Target SAV1055, an uncharacterized protein from Staphylococcus aureus: MSRKTYEKIANINGMFNMLEQQIIHSQDMAHFRSEFFYVNHEHRENYEALLIYYKNSIDNPIVDGACYILALPEIFNSVDVFESELPFSWVYDENGITETMKSLSIPLQYLVAAALEVTDVNIFKPSGFTMGMNNWNIAQMRIFWQYTAIIRKEAL

Starting minibinder: MSESEFAKMSAREVARAFFRAVRAFRRSGEDGDDASYEELVELYAFIRKNHPELFYVMFVLLRKI

Computed backbone of the complex, before any changes:
């Protein structure tokens, strides 16, 4: 590694470390929609970041709900989020269901499909909602209920 | 890209450009691409000045790329 390249990497790492310290010391992150169900702290952190990134999500409950599902760690880590124009743009394209969607665990595929079906995207056979209701565990059911509350602007 | 060009972009477009610059620099490996490095540094400074709300997005999303 050249000295110049090492210096660039060191500068970037310094910038990112300062960013991290600013966030840790400045914020009350534990309070972001703390009444919502989350599978873990990462789910909540991802959700808050996605709502900021997809700026109009609070004013559009469909986008808000999609961000909540996309924020699930398995999904969030699998999706190229900053290249996805909408939270679910990665699910299907002109060639059908994407490899990214197919890479998710089966219950999460049903969850994403069910979320899209609520918004009139009816491309899944069998229905993700029907399959989910017959196969989801309690945590997955709670995720879906929280999603439905978000898109209806209801408290759970 | 210049500050005046960044100013015409939405916050999300600026964030995306930043992530693309970070990704391009990281993918250049030990060669350390100058163009992506310079754009990354300029975008960070622009975001710090004009879009401080994006710092949390950068914090969360940079751990993923």
């Amino acid at each position: 590694m050249s000295r110049k390249t090492y210096e660039k990497i060191a500068n970037i790492n310094g910038m990112f470390n300062m960013l991290e310290q600013q966030i840790i010391h400045s914020q009350d992150m534990a309070h972001f929609r703390s009444e919502f169900f989350y599978v873990n702290h990462e789910h909540r952190e991802n959700y808050e970041a996605l709502l900021i990134y997809y700026k109009n999500s609070i004013d559009n409950p469909i986008v808000d709900g999609a961000c909540y599902i996309l924020a699930l760690p398995e999904i969030f880590n699998s999706v190229d989020v900053f290249e996805s124009e909408l939270p679910f743009s990665w699910v299907y394209d002109e060639n059908g269901i994407t490899e990214t969607m197919k890479s998710l665990s089966i219950p999460l595929q049903y969850l994403v499909a069910a979320a899209l079906e609520v918004t009139d995207v009816n491309i899944f056979k069998p229905s993700g909602f029907t399959m989910g209701m017959n196969n989801w565990n309690i945590a997955q059911m709670r995720i879906f209920w929280q999603y439905t509350a978000i898109i209806r602007k209801e408290a759970l | 890209m210049s500050e005046s060009e960044f100013a015409k972009m939405s916050a999300r477009e600026v964030a995306r450009a930043f992530f693309r610059a970070v990704r391009a620099f990281r993918r250049s490996g030990e060669d350390g691409d100058d163009a992506s490095y310079e754009e990354l540094v300029e975008l960070y400074a622009f975001i710090r000045k004009n879009h401080p709300e994006l710092f949390y997005v950068m914090f969360v999303l940079l751990r993923k790329i």

Every structure and binding effect described here is a computational prediction, not a measurement.

## Mutant 1

The binder takes p.Arg12Ile and p.Ile65Leu. Arg12 rests on target Tyr53 and Tyr54 and forms a salt bridge with Glu85; Ile65 touches target Phe82. The mutant is predicted to bind far worse, and no reliable complex emerges. Losing the salt bridge may contribute, but the two mutations cannot be separated.

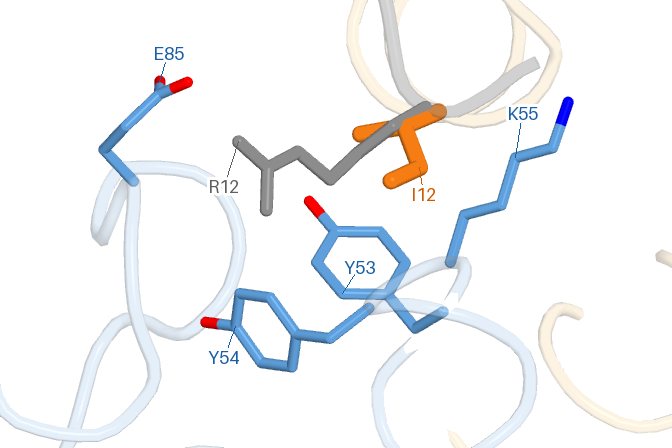
p.Arg12Ile near target Tyr53, Tyr54 and Glu85, with the old side chain gray, the new one orange and target residues blue. Dashes in these pictures mark polar contacts in a single prediction; a bond that most other predictions lack is treated as absent in the text.

## Mutant 2

p.Glu53Trp replaces a residue that grazes target Ile52, and p.Lys64Met one that lies against target Phe76 and Asn77. The result is a large predicted loss. Both exchange charge for hydrophobicity, but the binder's placement is too uncertain to show a cause.

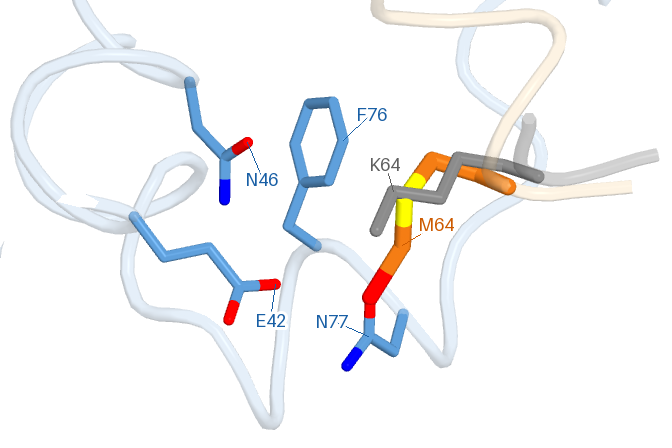
p.Lys64Met near target Glu42, Phe76 and Asn77.

## Mutant 3

This mutant combines p.Arg48His and p.Phe59Tyr. Arg48 has no lasting target contact, while Phe59 meets target Glu20 and Ile23. It is predicted to bind better and becomes the parent sequence. His48 hydrogen-bonds to target Gln22, and Tyr59 extends its packing to target Phe16 and Leu19. Either the new polar contact or the broader aromatic packing could account for the gain.

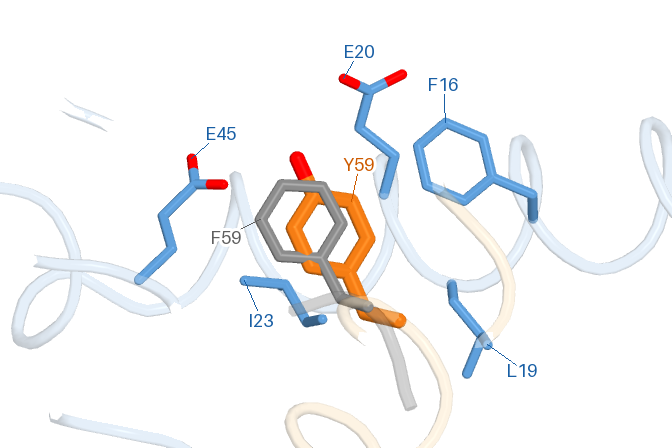
p.Phe59Tyr among target Phe16, Leu19, Glu20 and Ile23.

## Mutant 4

p.Val41Asn and p.Leu62Trp alter residues that touch target Met15 and Phe16, respectively. The mutant underperforms the parent sequence in silico. Asn41 hydrogen-bonds to target Asn11 and Trp62 spreads over target Ile12, Met15, Phe16 and Leu19, but binder helix 2 loses packing against target Asp80 and Glu83. Local gains may come at the cost of fit elsewhere.

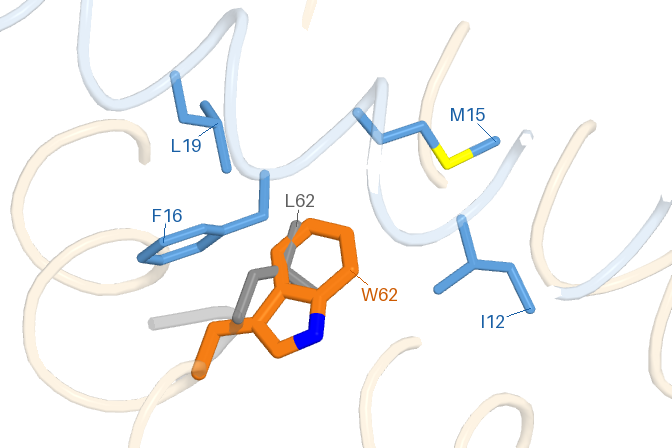
p.Leu62Trp beside target Ile12, Met15, Phe16 and Leu19.

## Mutant 5

Next come p.Arg12Met and p.Asp31Ile. Arg12 contacts target Tyr53, Tyr54 and the Glu85 backbone; Asp31 makes a backbone hydrogen bond to target Thr5. Predicted binding is about the same, so the parent sequence stays. Met12 retains both tyrosine contacts and Ile31 the backbone bond, suggesting that neither charge is essential.

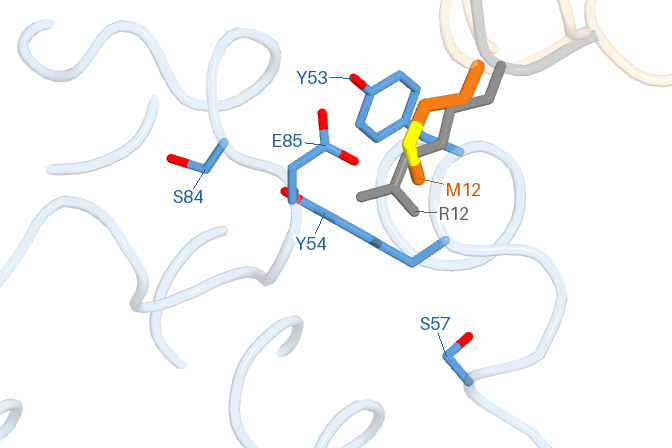
p.Arg12Met near target Tyr53, Tyr54 and Glu85.

## Mutant 6

The mutations are p.Leu40Trp and p.Tyr59Val. Leu40 touches target Ile12, and Tyr59 spans target Phe16, Leu19, Glu20 and Ile23. By the model, this mutant is far less likely to bind. Trp40 still meets Ile12, but Val59 loses Phe16 and Ile23. Valine is probably too short for this patch, although tryptophan's bulk may also hurt.

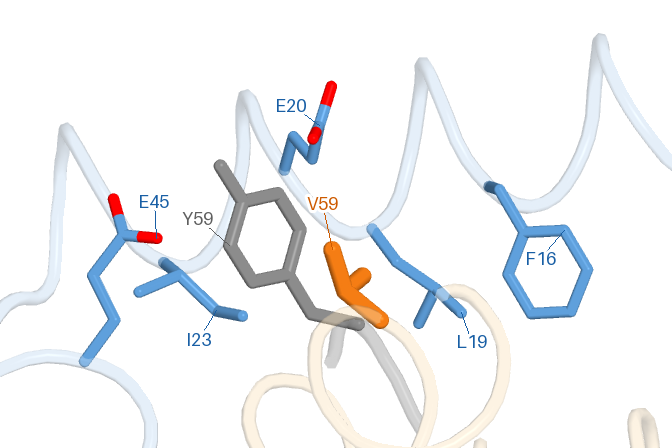
p.Tyr59Val among target Phe16, Leu19, Glu20 and Ile23.

## Mutant 7

Binder helix 4 receives p.Tyr56Arg and p.Arg63Asn. Tyr56 covers a target patch including Ile23, Met29, Glu48 and Ile52; Arg63 forms salt bridges with target Glu42 and Glu45. There is a slight predicted gain, and both mutations are carried forward. Arg56 keeps much of the packing and pairs with Glu48, whereas Asn63 touches only target Phe16. A benefit at one position may mask a cost at the other.

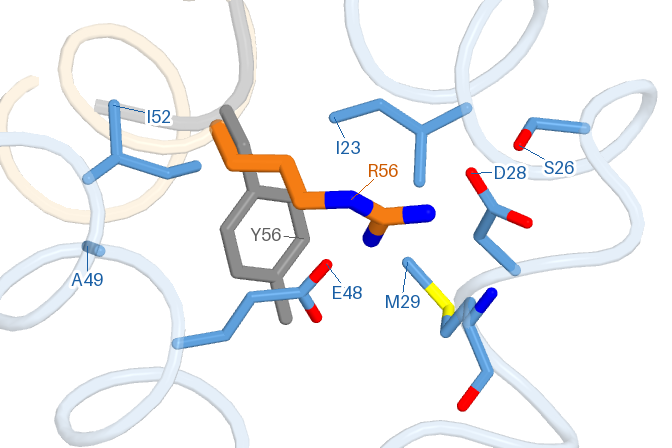
p.Tyr56Arg near target Ile23, Asp28, Met29, Glu48 and Ile52.

## Mutant 8

p.Ala15Phe enlarges a residue facing target Tyr53, while p.Lys64Arg changes one that pairs with target Glu42 and touches Phe76 and Asn77. The mutant is predicted to bind much more weakly. No dependable bound structure is available; one possibility is that phenylalanine crowds a space suited to alanine.

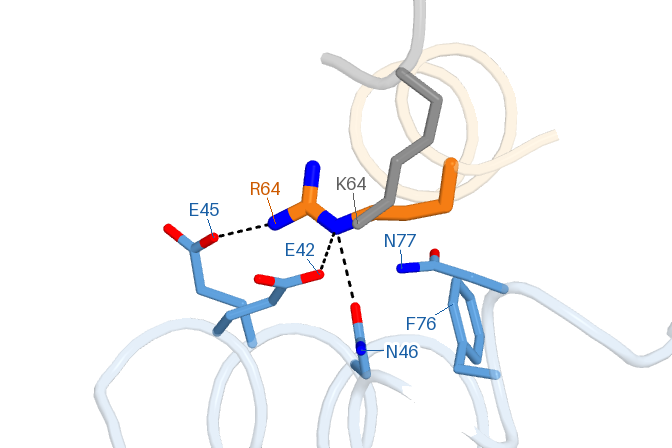
p.Lys64Arg near target Glu42, Phe76 and Asn77.

## Mutant 9

Here p.Arg56Lys accompanies p.Leu61Trp. Arg56 pairs with target Glu48 and lies on Ile23, Met29 and Ile52; Leu61 touches target Phe82. The outcome is a predicted loss. Trp61 reaches more target residues, including Tyr53 and Phe76, but the binder shifts and Lys56 holds no stable contact. The large ring may displace the helix, or lysine may substitute poorly for arginine.

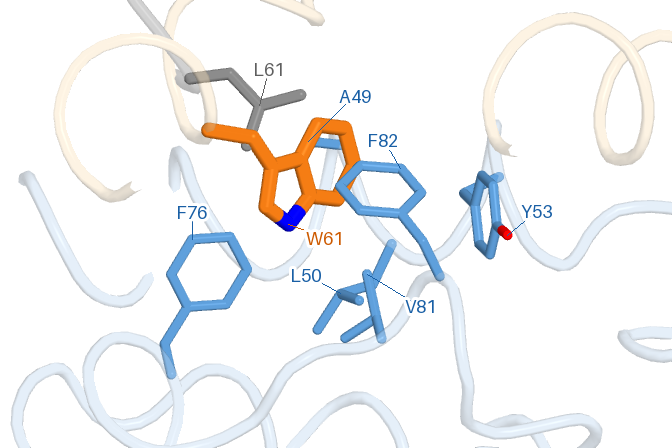
p.Leu61Trp among target Ala49, Tyr53, Phe76, Val81 and Phe82.

## Mutant 10

p.Arg56Tyr and p.Tyr59Phe restore two starting residues. In the parent sequence, Arg56 pairs with target Glu48 and Tyr59 hydrogen-bonds to target Glu20. The mutant underperforms by a wide margin in silico. Both polar interactions disappear, and Phe59 loses target Phe16 and Leu19. Aromatic packing alone seems to serve this partly acidic surface less well.

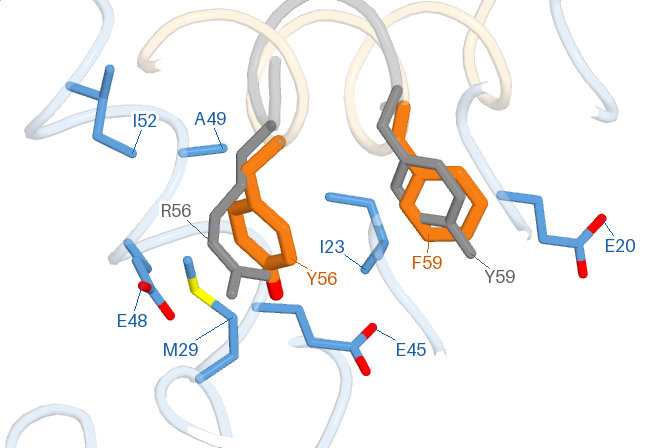
p.Arg56Tyr and p.Tyr59Phe near target Glu20, Ile23, Glu48 and Ile52.

## Mutant 11

The binder takes p.Ala11Gln and p.Lys64Ser. Ala11 only brushes target Asn56; Lys64 contacts target Glu42, Phe76 and Asn77. Predicted binding is essentially unchanged, and neither mutation is kept. Gln11 skims target Ile52 and Lys55, and Ser64 has no persistent partner, so the lysine's contacts appear dispensable here.

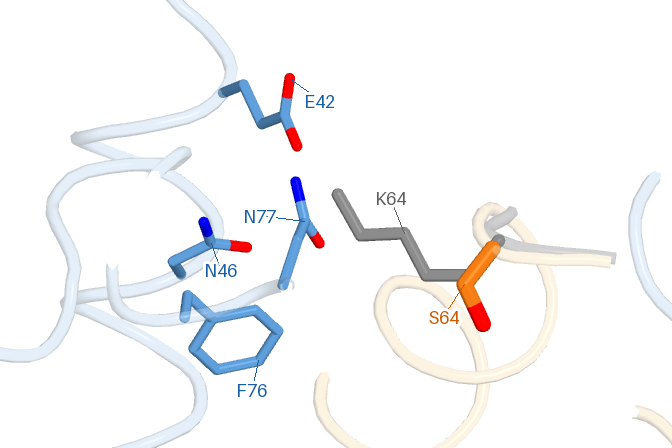
p.Lys64Ser near target Glu42, Phe76 and Asn77.

## Mutant 12

p.Tyr37Asp replaces a ring that lies on target Lys8 and Ile12 and hydrogen-bonds to Asn11; p.Arg56His replaces the partner of target Glu48. The mutant is predicted to bind far worse, with no trustworthy placement. Lost aromatic packing and histidine's shorter, mostly neutral side chain are both plausible causes.

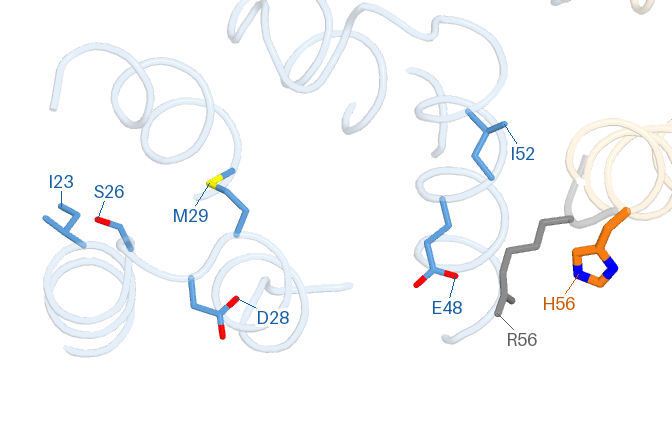
p.Arg56His near target Asp28, Met29, Glu48 and Ile52.

## Mutant 13

The single mutation p.Asn63Arg reverts a residue that touches only target Phe16. The mutant is predicted to bind more tightly and becomes the parent sequence. Arg63 keeps that contact, regains salt bridges with target Glu42 and Glu45, and hydrogen-bonds to target Asn46. A long, positive side chain apparently suits this acidic patch, which also points to Arg56 as the helpful change in mutant 7.

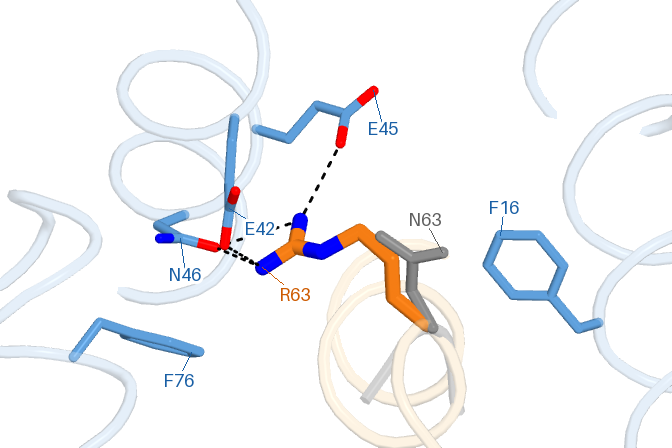
p.Asn63Arg beside target Phe16, Glu42, Glu45 and Asn46.

## Mutant 14

The mutations are p.Phe55Leu and p.Arg56Asn. Phe55 touches target Leu19 and Gln22, and Arg56 now pairs with target Asp28 and Glu48. The mutant performs about equally in silico and is not adopted. Leu55 keeps Leu19, while Asn56 hydrogen-bonds to Glu48 and touches target Ile23 and Ile52. That hydrogen bond may partly replace the salt bridges.

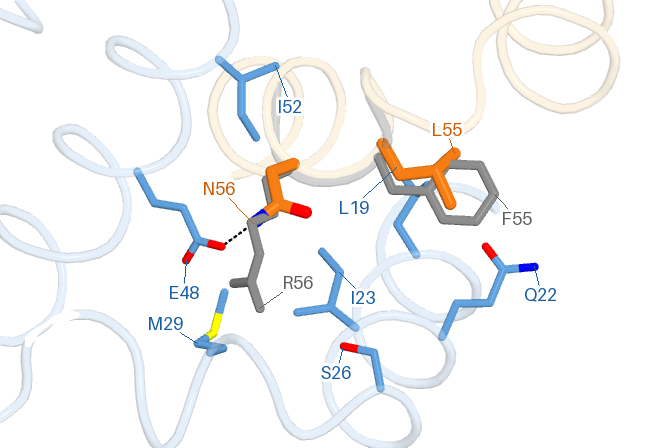
p.Arg56Asn and p.Phe55Leu near target Leu19, Gln22, Ile23 and Glu48.

## Mutant 15

p.Tyr44Met replaces a residue that lies on target Met15 and Leu19 and hydrogen-bonds to the Met15 backbone. The model finds no appreciable change in binding, so the parent sequence stands. Met44 settles against target Ile12, Met15 and Phe16, where hydrophobic packing may offset the lost bond.

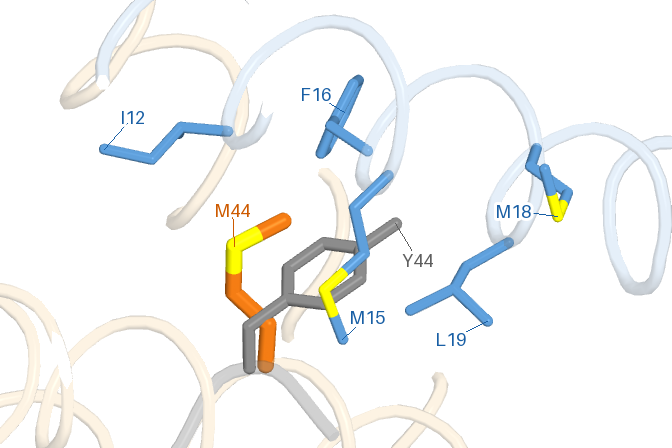
p.Tyr44Met among target Ile12, Met15, Phe16 and Leu19.

## Final design

Mutant 13 is the best design overall and is predicted to bind far better than the start. It carries p.Arg48His, p.Tyr56Arg and p.Phe59Tyr.

Final sequence: MSESEFAKMSAREVARAFFRAVRAFRRSGEDGDDASYEELVELYAFIHKNHPELFRVMYVLLRKI

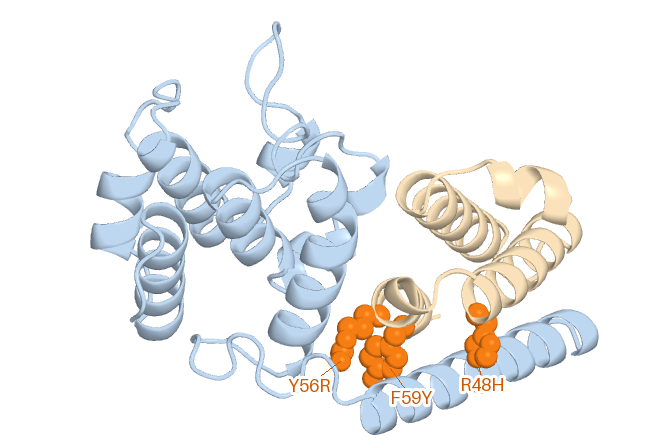
The final complex, with the target pale blue, the binder pale orange and side chains that differ from the start as orange spheres.

## What the target wants

The predictions favor hydrophobic packing bordered by partners for the target's acidic residues. The clearest case is binder Arg63, facing target Glu42 and Glu45. Binder position 56 favors a side chain that bonds to target Glu48: arginine, or asparagine as tested alongside Leu55. Binder Tyr59 covers target Phe16, Leu19 and Ile23 while bonding to Glu20, and binder His48 reaches target Gln22, though their benefits are not separated.

Binder positions 12 and 44 appear to need substantial packing, against target Tyr53 and Tyr54 and around target Met15 respectively, and both tolerate methionine. Binder Tyr37 holds onto target Lys8, Asn11 and Ile12, while binder Arg20 and Arg23, never varied, engage the patch at target Asp80 and Glu83.

The predictions disfavor mutants that shrink binder Tyr37 or Tyr59, or add large aromatics at binder positions 15, 40, 53, 61 or 62. Each of those changes comes with a second mutation, so individual blame is uncertain, but more contact at one site does not ensure better predicted binding.